Engineer: The target is a DUF2344 domain-containing protein from Actinomycetota: MILRLQTTKVGKIRFASHRDIAKVWERSLRRAEIPLVYSEGFSPRPKISFGLALPTGAESECEYLDFHLDDQKYETSNISSIPQVLTKVLPEGITITGMVKMPKKYVSLQQSVTSTTWGIEVKENTKDVQKWKEIVLTSDELIIKRTRKGKQVVDDIRPYIRAIGVEEDVSKTTIKAELKTQPRSLRPSEFLVAAKPNLTMVRLRRLKQFIDTGDSQIGPLDLGDSLDSDLELCSS

The starting nanobody, numbered sequentially rather than by an antibody scheme, is: DVQLQESGGGLVQAGGSLRLSCAASGSLSSFFGAGWWRQAPGKEREFVARIRQDGDTDLADSVKGRFTISIDSAENTLALQMNRLKPEDTAVYYCFADVYGEYWGQGTQVTVSS

Predicted structure:
Amino acid sequence: MILRLQTTKVGKIRFASHRDIAKVWERSLRRAEIPLVYSEGFSPRPKISFGLALPTGAESECEYLDFHLDDQKYETSNISSIPQVLTKVLPEGITITGMVKMPKKYVSLQQSVTSTTWGIEVKENTKDVQKWKEIVLTSDELIIKRTRKGKQVVDDIRPYIRAIGVEEDVSKTTIKAELKTQPRSLRPSEFLVAAKPNLTMVRLRRLKQFIDTGDSQIGPLDLGDSLDSDLELCSS
Amino acid sequence: DVQLQESGGGLVQAGGSLRLSCAASGSLSSFFGAGWWRQAPGKEREFVARIRQDGDTDLADSVKGRFTISIDSAENTLALQMNRLKPEDTAVYYCFADVYGEYWGQGTQVTVSS
Repeated sequence: MILRLQTTKVGKIRFASHRDIAKVWERSLRRAEIPLVYSEGFSPRPKISFGLALPTGAESECEYLDFHLDDQKYETSNISSIPQVLTKVLPEGITITGMVKMPKKYVSLQQSVTSTTWGIEVKENTKDVQKWKEIVLTSDELIIKRTRKGKQVVDDIRPYIRAIGVEEDVSKTTIKAELKTQPRSLRPSEFLVAAKPNLTMVRLRRLKQFIDTGDSQIGPLDLGDSLDSDLELCSS
Repeated sequence: DVQLQESGGGLVQAGGSLRLSCAASGSLSSFFGAGWWRQAPGKEREFVARIRQDGDTDLADSVKGRFTISIDSAENTLALQMNRLKPEDTAVYYCFADVYGEYWGQGTQVTVSS
């Protein structure tokens, strides 16, 4: 049986790297006595698949992972209690906010997600950020330089930028941005240097993840069946 | 702060058409997105349609092929063209705008008689 979890990553845990978070999950599932299916071979590994990496220091309201439950070793009536059992062993700031049963065949999280939304607090004032937004949205091309496999490459990132909203909240300027994740994930740090003057990131939060099915935009939990109506789901 | 005002609701026979409009106090083309939700009596509010800042649209499965969402940039209005209406489309229709947070209109009643 394949289960997909939606979680937060907020507070001090935001400074844990992607690799640290993977270790946390392996330990937490073991401590909760949740039996996992293991890979074959000489050094078997528990079958856990993580979603898109989150930059170290970023918070998130919608992180995802899939794990393979060994349902020969686990009572079906206890599956709905898995979020409660895991909550007892997960570190502060990781809260399970959704769980669904995945079909036997499905596209991976990393391949299925097509865009994500970010909340980005910046140092610049709202008036200047509004002007910056207008430059980005009206530009035909936005050229950046990035390093790939030790080489400098030049990318046009304009096609990756789907939408930009700007808000002032208690003297803070916050940007909401929808950035594509296919064919690669556009990073918020790359987005903030899309136009001059560059914007300076203060805080970063992933708000939602989306899957474009061609005629609709859905969330990663919409690909599975709900097992617990008491959990809040990330809305699409 | 964005203010939204719906118009174009009313009573229509099944198979008929209606066009809803939503006027906004800010430029709709500069919003993150805009769209329509609806609420039938005794039911939760449900998604109908959204148009994104880049012009892409999303529609609920129940209205695909019957409803069309668009922005008139010159008039700064969001429109919902509703064709082949069914009694189950009877609801209060709410305009929403997505800037950073969500803003909502007061709603307009659509009633489809059999």

Analyst: All structures and binding changes here are computed, with no measurement to confirm them.

Engineer: What does Ala34Thr + Val99Met do to the nanobody?

Analyst: It is predicted to weaken binding. Ala34 has no lasting target contact, and Val99 only grazes the target's Gly165, Val166 and Lys176. The mutant cannot be placed reliably, so the cause is unclear.

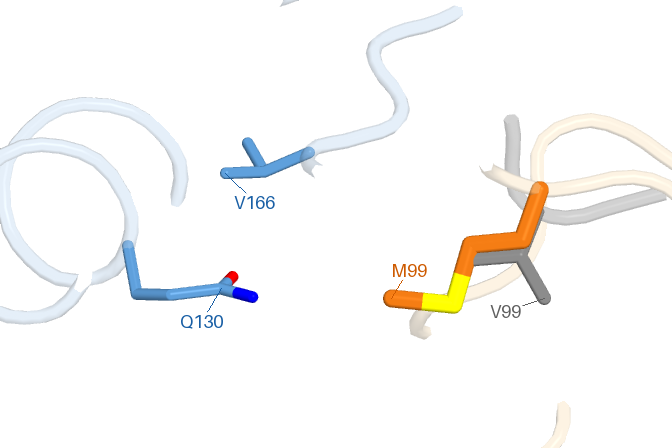
Val99Met is overlaid on the earlier pose near target Gln130 and Val166, with the old side chain gray, the new orange and target residues blue. These views use one predicted model apiece and draw its polar contacts as dashes; a bond that most other predictions lack is treated as absent in the text.

Engineer: And Phe32Ile + Gln53Leu + Asp58Asn?

Analyst: This is a poorer predicted binder, with an uncertain pose. In CDR1, Phe32 rests against target strand residues including Ala163, Lys176 and Glu178, which isoleucine may cover less well. Leucine also cannot reproduce Gln53's hydrogen bond to the backbone of target Ile164.

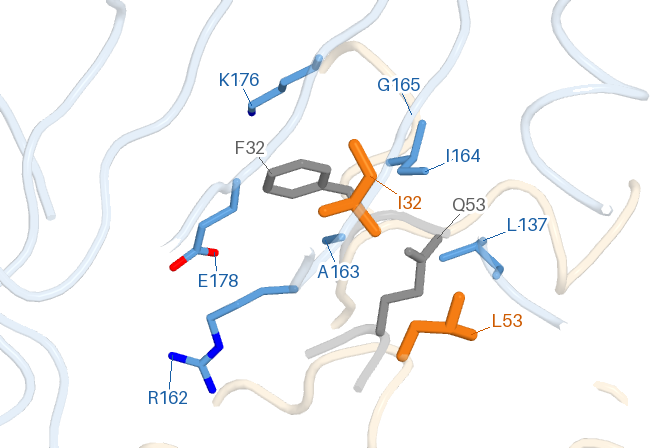
Phe32Ile + Gln53Leu is superimposed on the earlier pose beside target Ala163, Ile164 and Lys176.

Engineer: What about Asp54Asn + Asp58Asn + Asp98Tyr + Tyr100Ser?

Analyst: Together they are predicted to diminish binding, and no dependable pose emerges. Asp54 and Asp98 form salt bridges with target Arg162 and Lys176, respectively, while Tyr100 lies along the strand carrying Lys176. Removing those charges and the ring could each contribute. The starting design remains the running best.

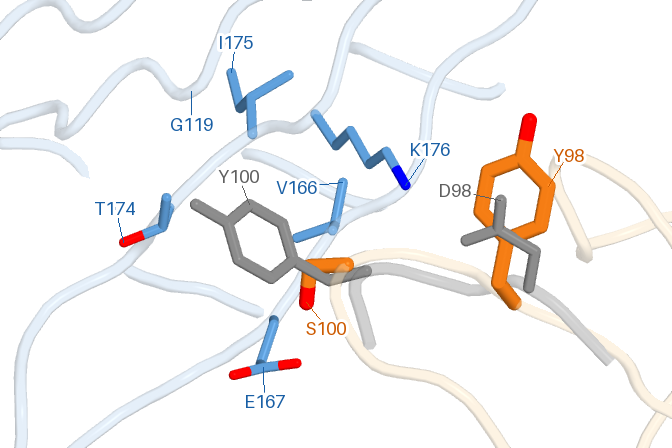
Tyr100Ser + Asp98Tyr is shown on the earlier pose near target Glu167, Thr174 and Lys176.

Engineer: How does Gln53Ser + Asp98Ser + Val99Met + Tyr100Phe fare?

Analyst: It is predicted to strengthen binding and becomes the running best. In CDR3, Met99 settles against target Gly165, Val166 and Glu167, and its backbone hydrogen-bonds to Lys176. Phe100 newly reaches target Gly119 and Leu207, while Ser53 preserves the bond to Ile164. Closer nonpolar packing plausibly outweighs losing Asp98's salt bridge, though no substitution can be credited alone.

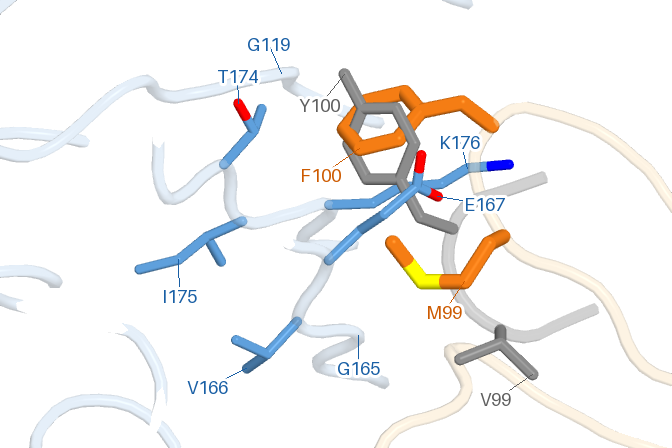
Tyr100Phe + Val99Met appears with target Gly119, Gly165, Val166, Glu167 and Lys176.

Engineer: From there, what does Phe31Tyr + Met99Tyr do?

Analyst: It is predicted to weaken binding sharply, leaving the pose unresolved. Phe31 bonds to target Lys133 through its backbone, which tyrosine could also do. A rigid ring may fit poorly where flexible Met99 lies against the target strand, but that is inference.

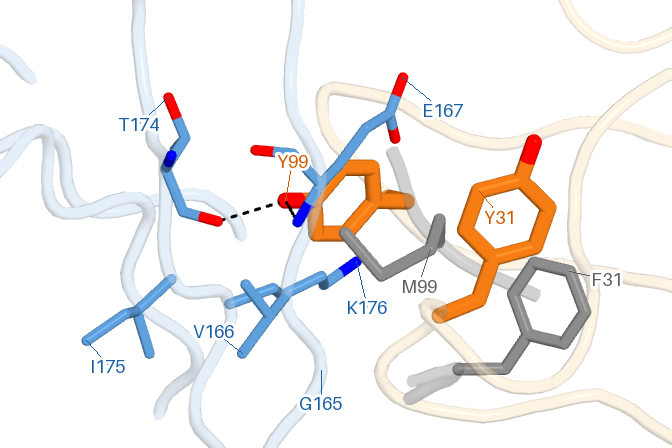
Met99Tyr + Phe31Tyr is drawn with target Gly165, Val166, Glu167 and Lys176.

Engineer: What happens with Gly33Ala + Ala34Thr + Ser98Asp?

Analyst: This mutant is a better predicted binder and takes over as the running best. Ser98 has no persistent contact, whereas Asp98 restores the salt bridge to target Lys176. The binder's Ser30 also gains a hydrogen bond to target Gln130, although Phe31 loses its bond. Charge pairing is the likeliest explanation, but positions 33 and 34, without steady contacts before or after, might help shape the loop.

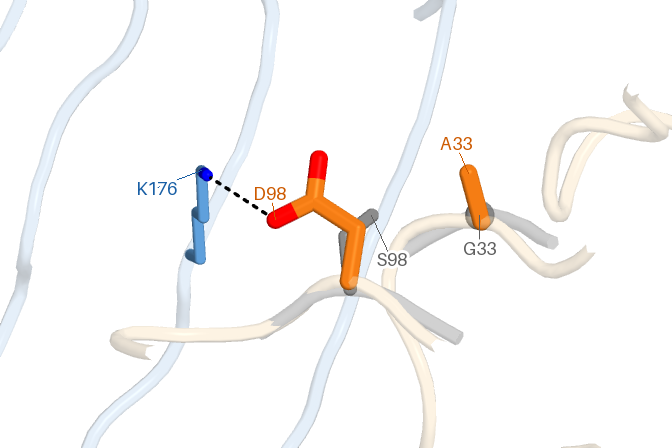
Ser98Asp + Gly33Ala is shown with target Lys176.

Engineer: And Phe32Met + Arg52Leu + Asp56Asn + Tyr103Leu?

Analyst: These are predicted to diminish binding greatly. Met32 keeps target Ala163 and Lys176 but loses the ring's contacts with Thr117, Ala177 and Glu178. Leu52 gives up the salt bridge to target Glu178, and Asn56 the one to Arg162. Relieving the repulsion between binder Arg52 and target Arg162 apparently cannot compensate, even with binder Asp58 now pairing with Arg162.

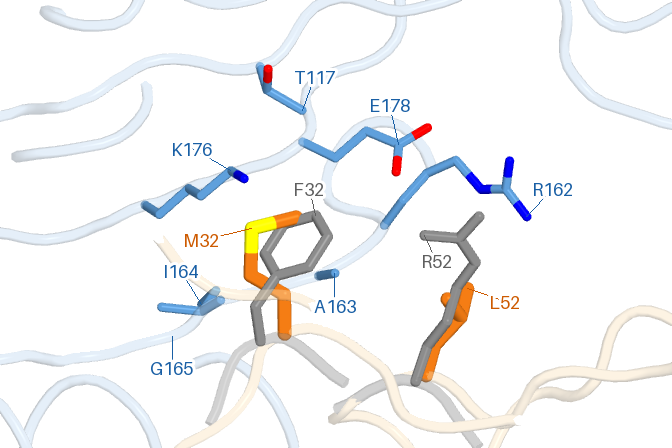
Phe32Met + Arg52Leu is pictured among target Thr117, Arg162, Ala163 and Glu178.

Engineer: What about Ser29Ala + Ser30Arg + Ser53Arg + Asp56Phe?

Analyst: It is a much poorer predicted binder, with no trustworthy placement. Long, positive arginines replace the serines that bond to target Gln130 and Ile164, in a region that already holds the target's Lys133 and Arg162. Crowding and repulsion are plausible, and Phe56 cannot keep the salt bridge to Arg162.

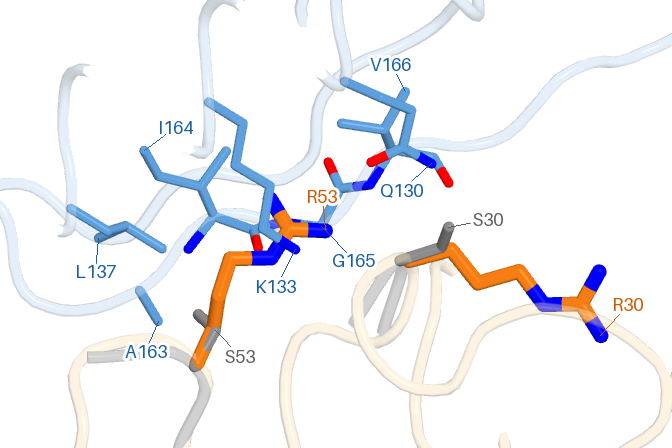
Ser30Arg + Ser53Arg is overlaid on the earlier pose near target Gln130, Lys133 and Ile164.

Engineer: How about Ser53Leu + Phe100Tyr?

Analyst: The pair is predicted to weaken binding substantially, and the pose is uncertain. Leucine lacks the hydroxyl that bonds to target Ile164, while tyrosine adds one to a ring that touches nonpolar target Leu207. Either could be responsible.

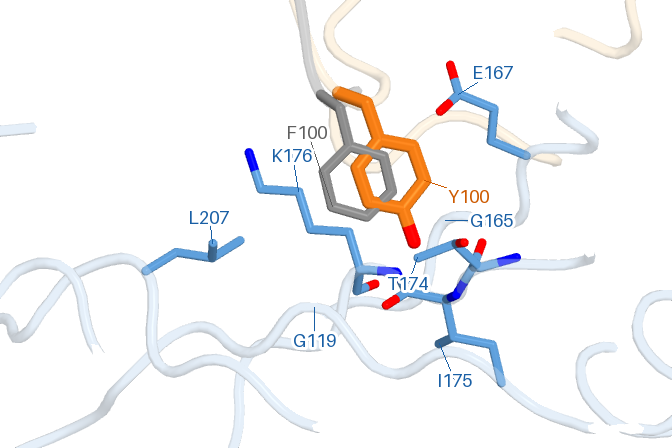
Phe100Tyr is superimposed on the earlier pose beside target Gly119, Thr174 and Leu207.

Engineer: What does Ser30Tyr + Asp54Val + Tyr103His give?

Analyst: A far poorer predicted binder. Tyr30 keeps the backbone bond to target Val166 but merely leans on Gln130, where serine makes a hydrogen bond. Val54 adds contact with target Leu137 yet removes a negative charge beside Arg162, and His103 loses a faint contact with target Glu167. The added nonpolar contact seems not to repay the polar losses.

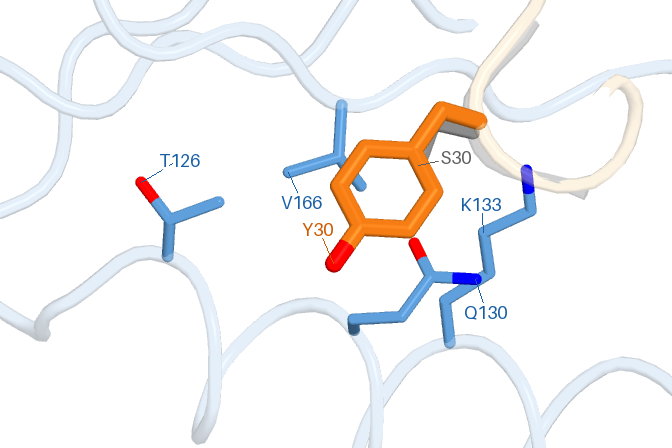
Ser30Tyr is drawn with target Gln130, Lys133 and Val166.

Engineer: And Phe32Leu + Ser53Gln + Asp56Ser?

Analyst: This mutant is predicted to diminish binding severely, and its placement is unreliable. Glutamine at 53 can bond to target Ile164, as in the starting design, so I suspect the loss of Phe32's broad ring or of Asp56's pairing with target Arg162.

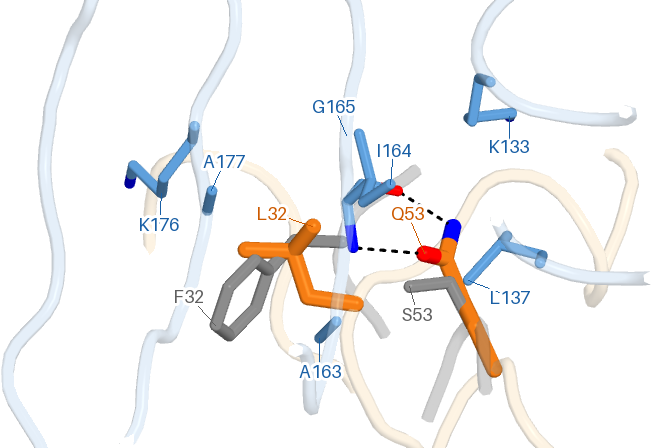
Phe32Leu + Ser53Gln appears beside target Ala163, Ile164 and Lys176.

Engineer: What about Ser30Gln + Phe32Gly + Phe100Leu?

Analyst: They are predicted to weaken binding markedly, without a settled pose. Both phenylalanines cover target strand surface around Lys176. Glycine offers no side chain and leucine no flat face, so lost packing is a reasonable guess.

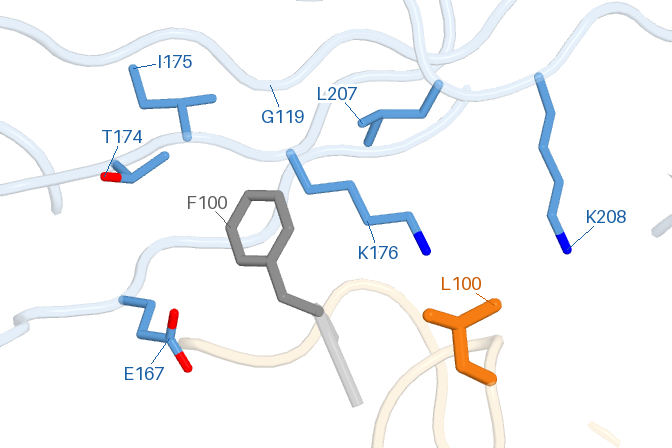
Phe100Leu is shown on the earlier pose near target Gly119, Lys176 and Leu207.

Engineer: How does Leu28Ile + Ser53Gln + Met99Val + Phe100Tyr compare?

Analyst: It is a far poorer predicted binder, and its pose is doubtful. Leu28 has no stable target contact, and the other substitutions restore starting residues. Shorter valine probably gives up Met99's fit along target Gly165 to Glu167. The result supports Ser53, Met99 and Phe100 as a group without separating them.

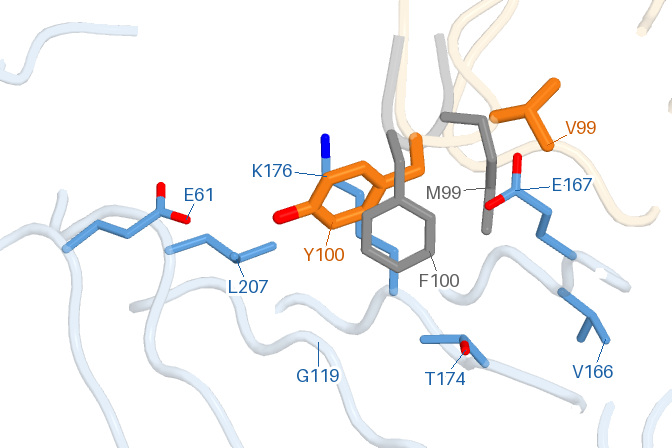
Phe100Tyr + Met99Val is overlaid on the earlier pose near target Val166, Glu167 and Leu207.

Engineer: And Gly101Asn + Glu102Lys?

Analyst: This pair is predicted to boost binding and becomes the running best. Neither original residue holds a steady contact, nor does Asn101, but Lys102 hydrogen-bonds to the backbone of target Ser236. Its long, amine-tipped side chain may supply the gain, though that target residue ends the chain and could be mobile.

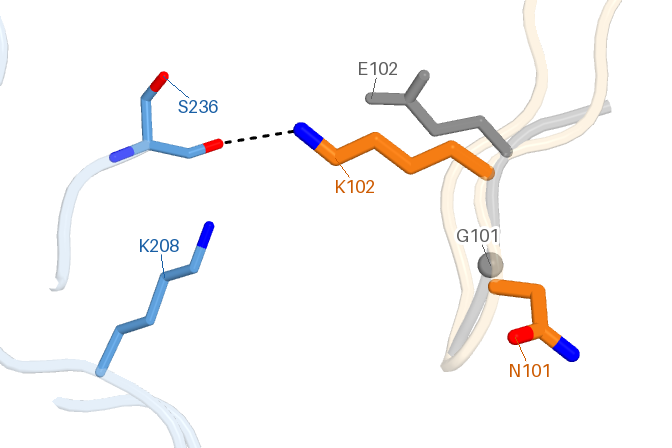
Glu102Lys + Gly101Asn is pictured with target Lys208 and Ser236.

Engineer: Which design is best overall?

Analyst: That last mutant, a far better predicted binder than the start, with a confidently modelled interface. It carries Gly33Ala + Ala34Thr + Gln53Ser + Val99Met + Tyr100Phe + Gly101Asn + Glu102Lys: DVQLQESGGGLVQAGGSLRLSCAASGSLSSFFATGWWRQAPGKEREFVARIRSDGDTDLADSVKGRFTISIDSAENTLALQMNRLKPEDTAVYYCFADMFNKYWGQGTQVTVSS

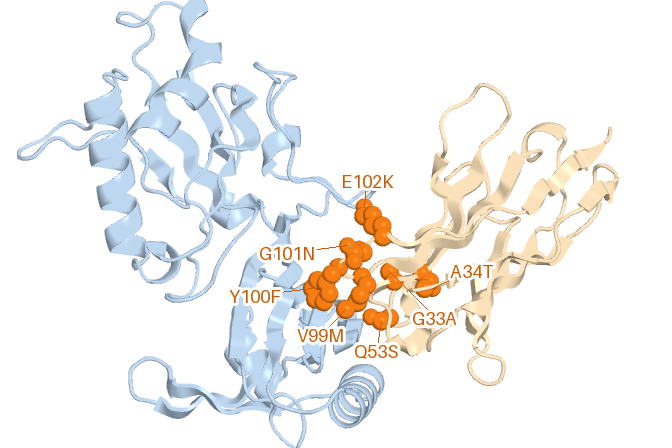
The final complex shows the target in pale blue, the binder in pale orange and side chains changed from the start as orange spheres.

Engineer: So what does this target want from a binder?

Analyst: The predictions favor covering its strands with phenylalanine at binder positions 32 and 100 and flexible methionine at 99. They favor complementary charges, with Asp98 facing target Lys176, Arg52 facing target Glu178, and acidic CDR2 residues near target Arg162. Small serines at 30 and 53 supply hydrogen bonds to target Gln130 and Ile164, and Lys102 reaches the target's end.

They argue against replacing either phenylalanine, enlarging those serines or stripping charge from CDR2. Because the substitutions come in groups, each single-position preference remains an inference.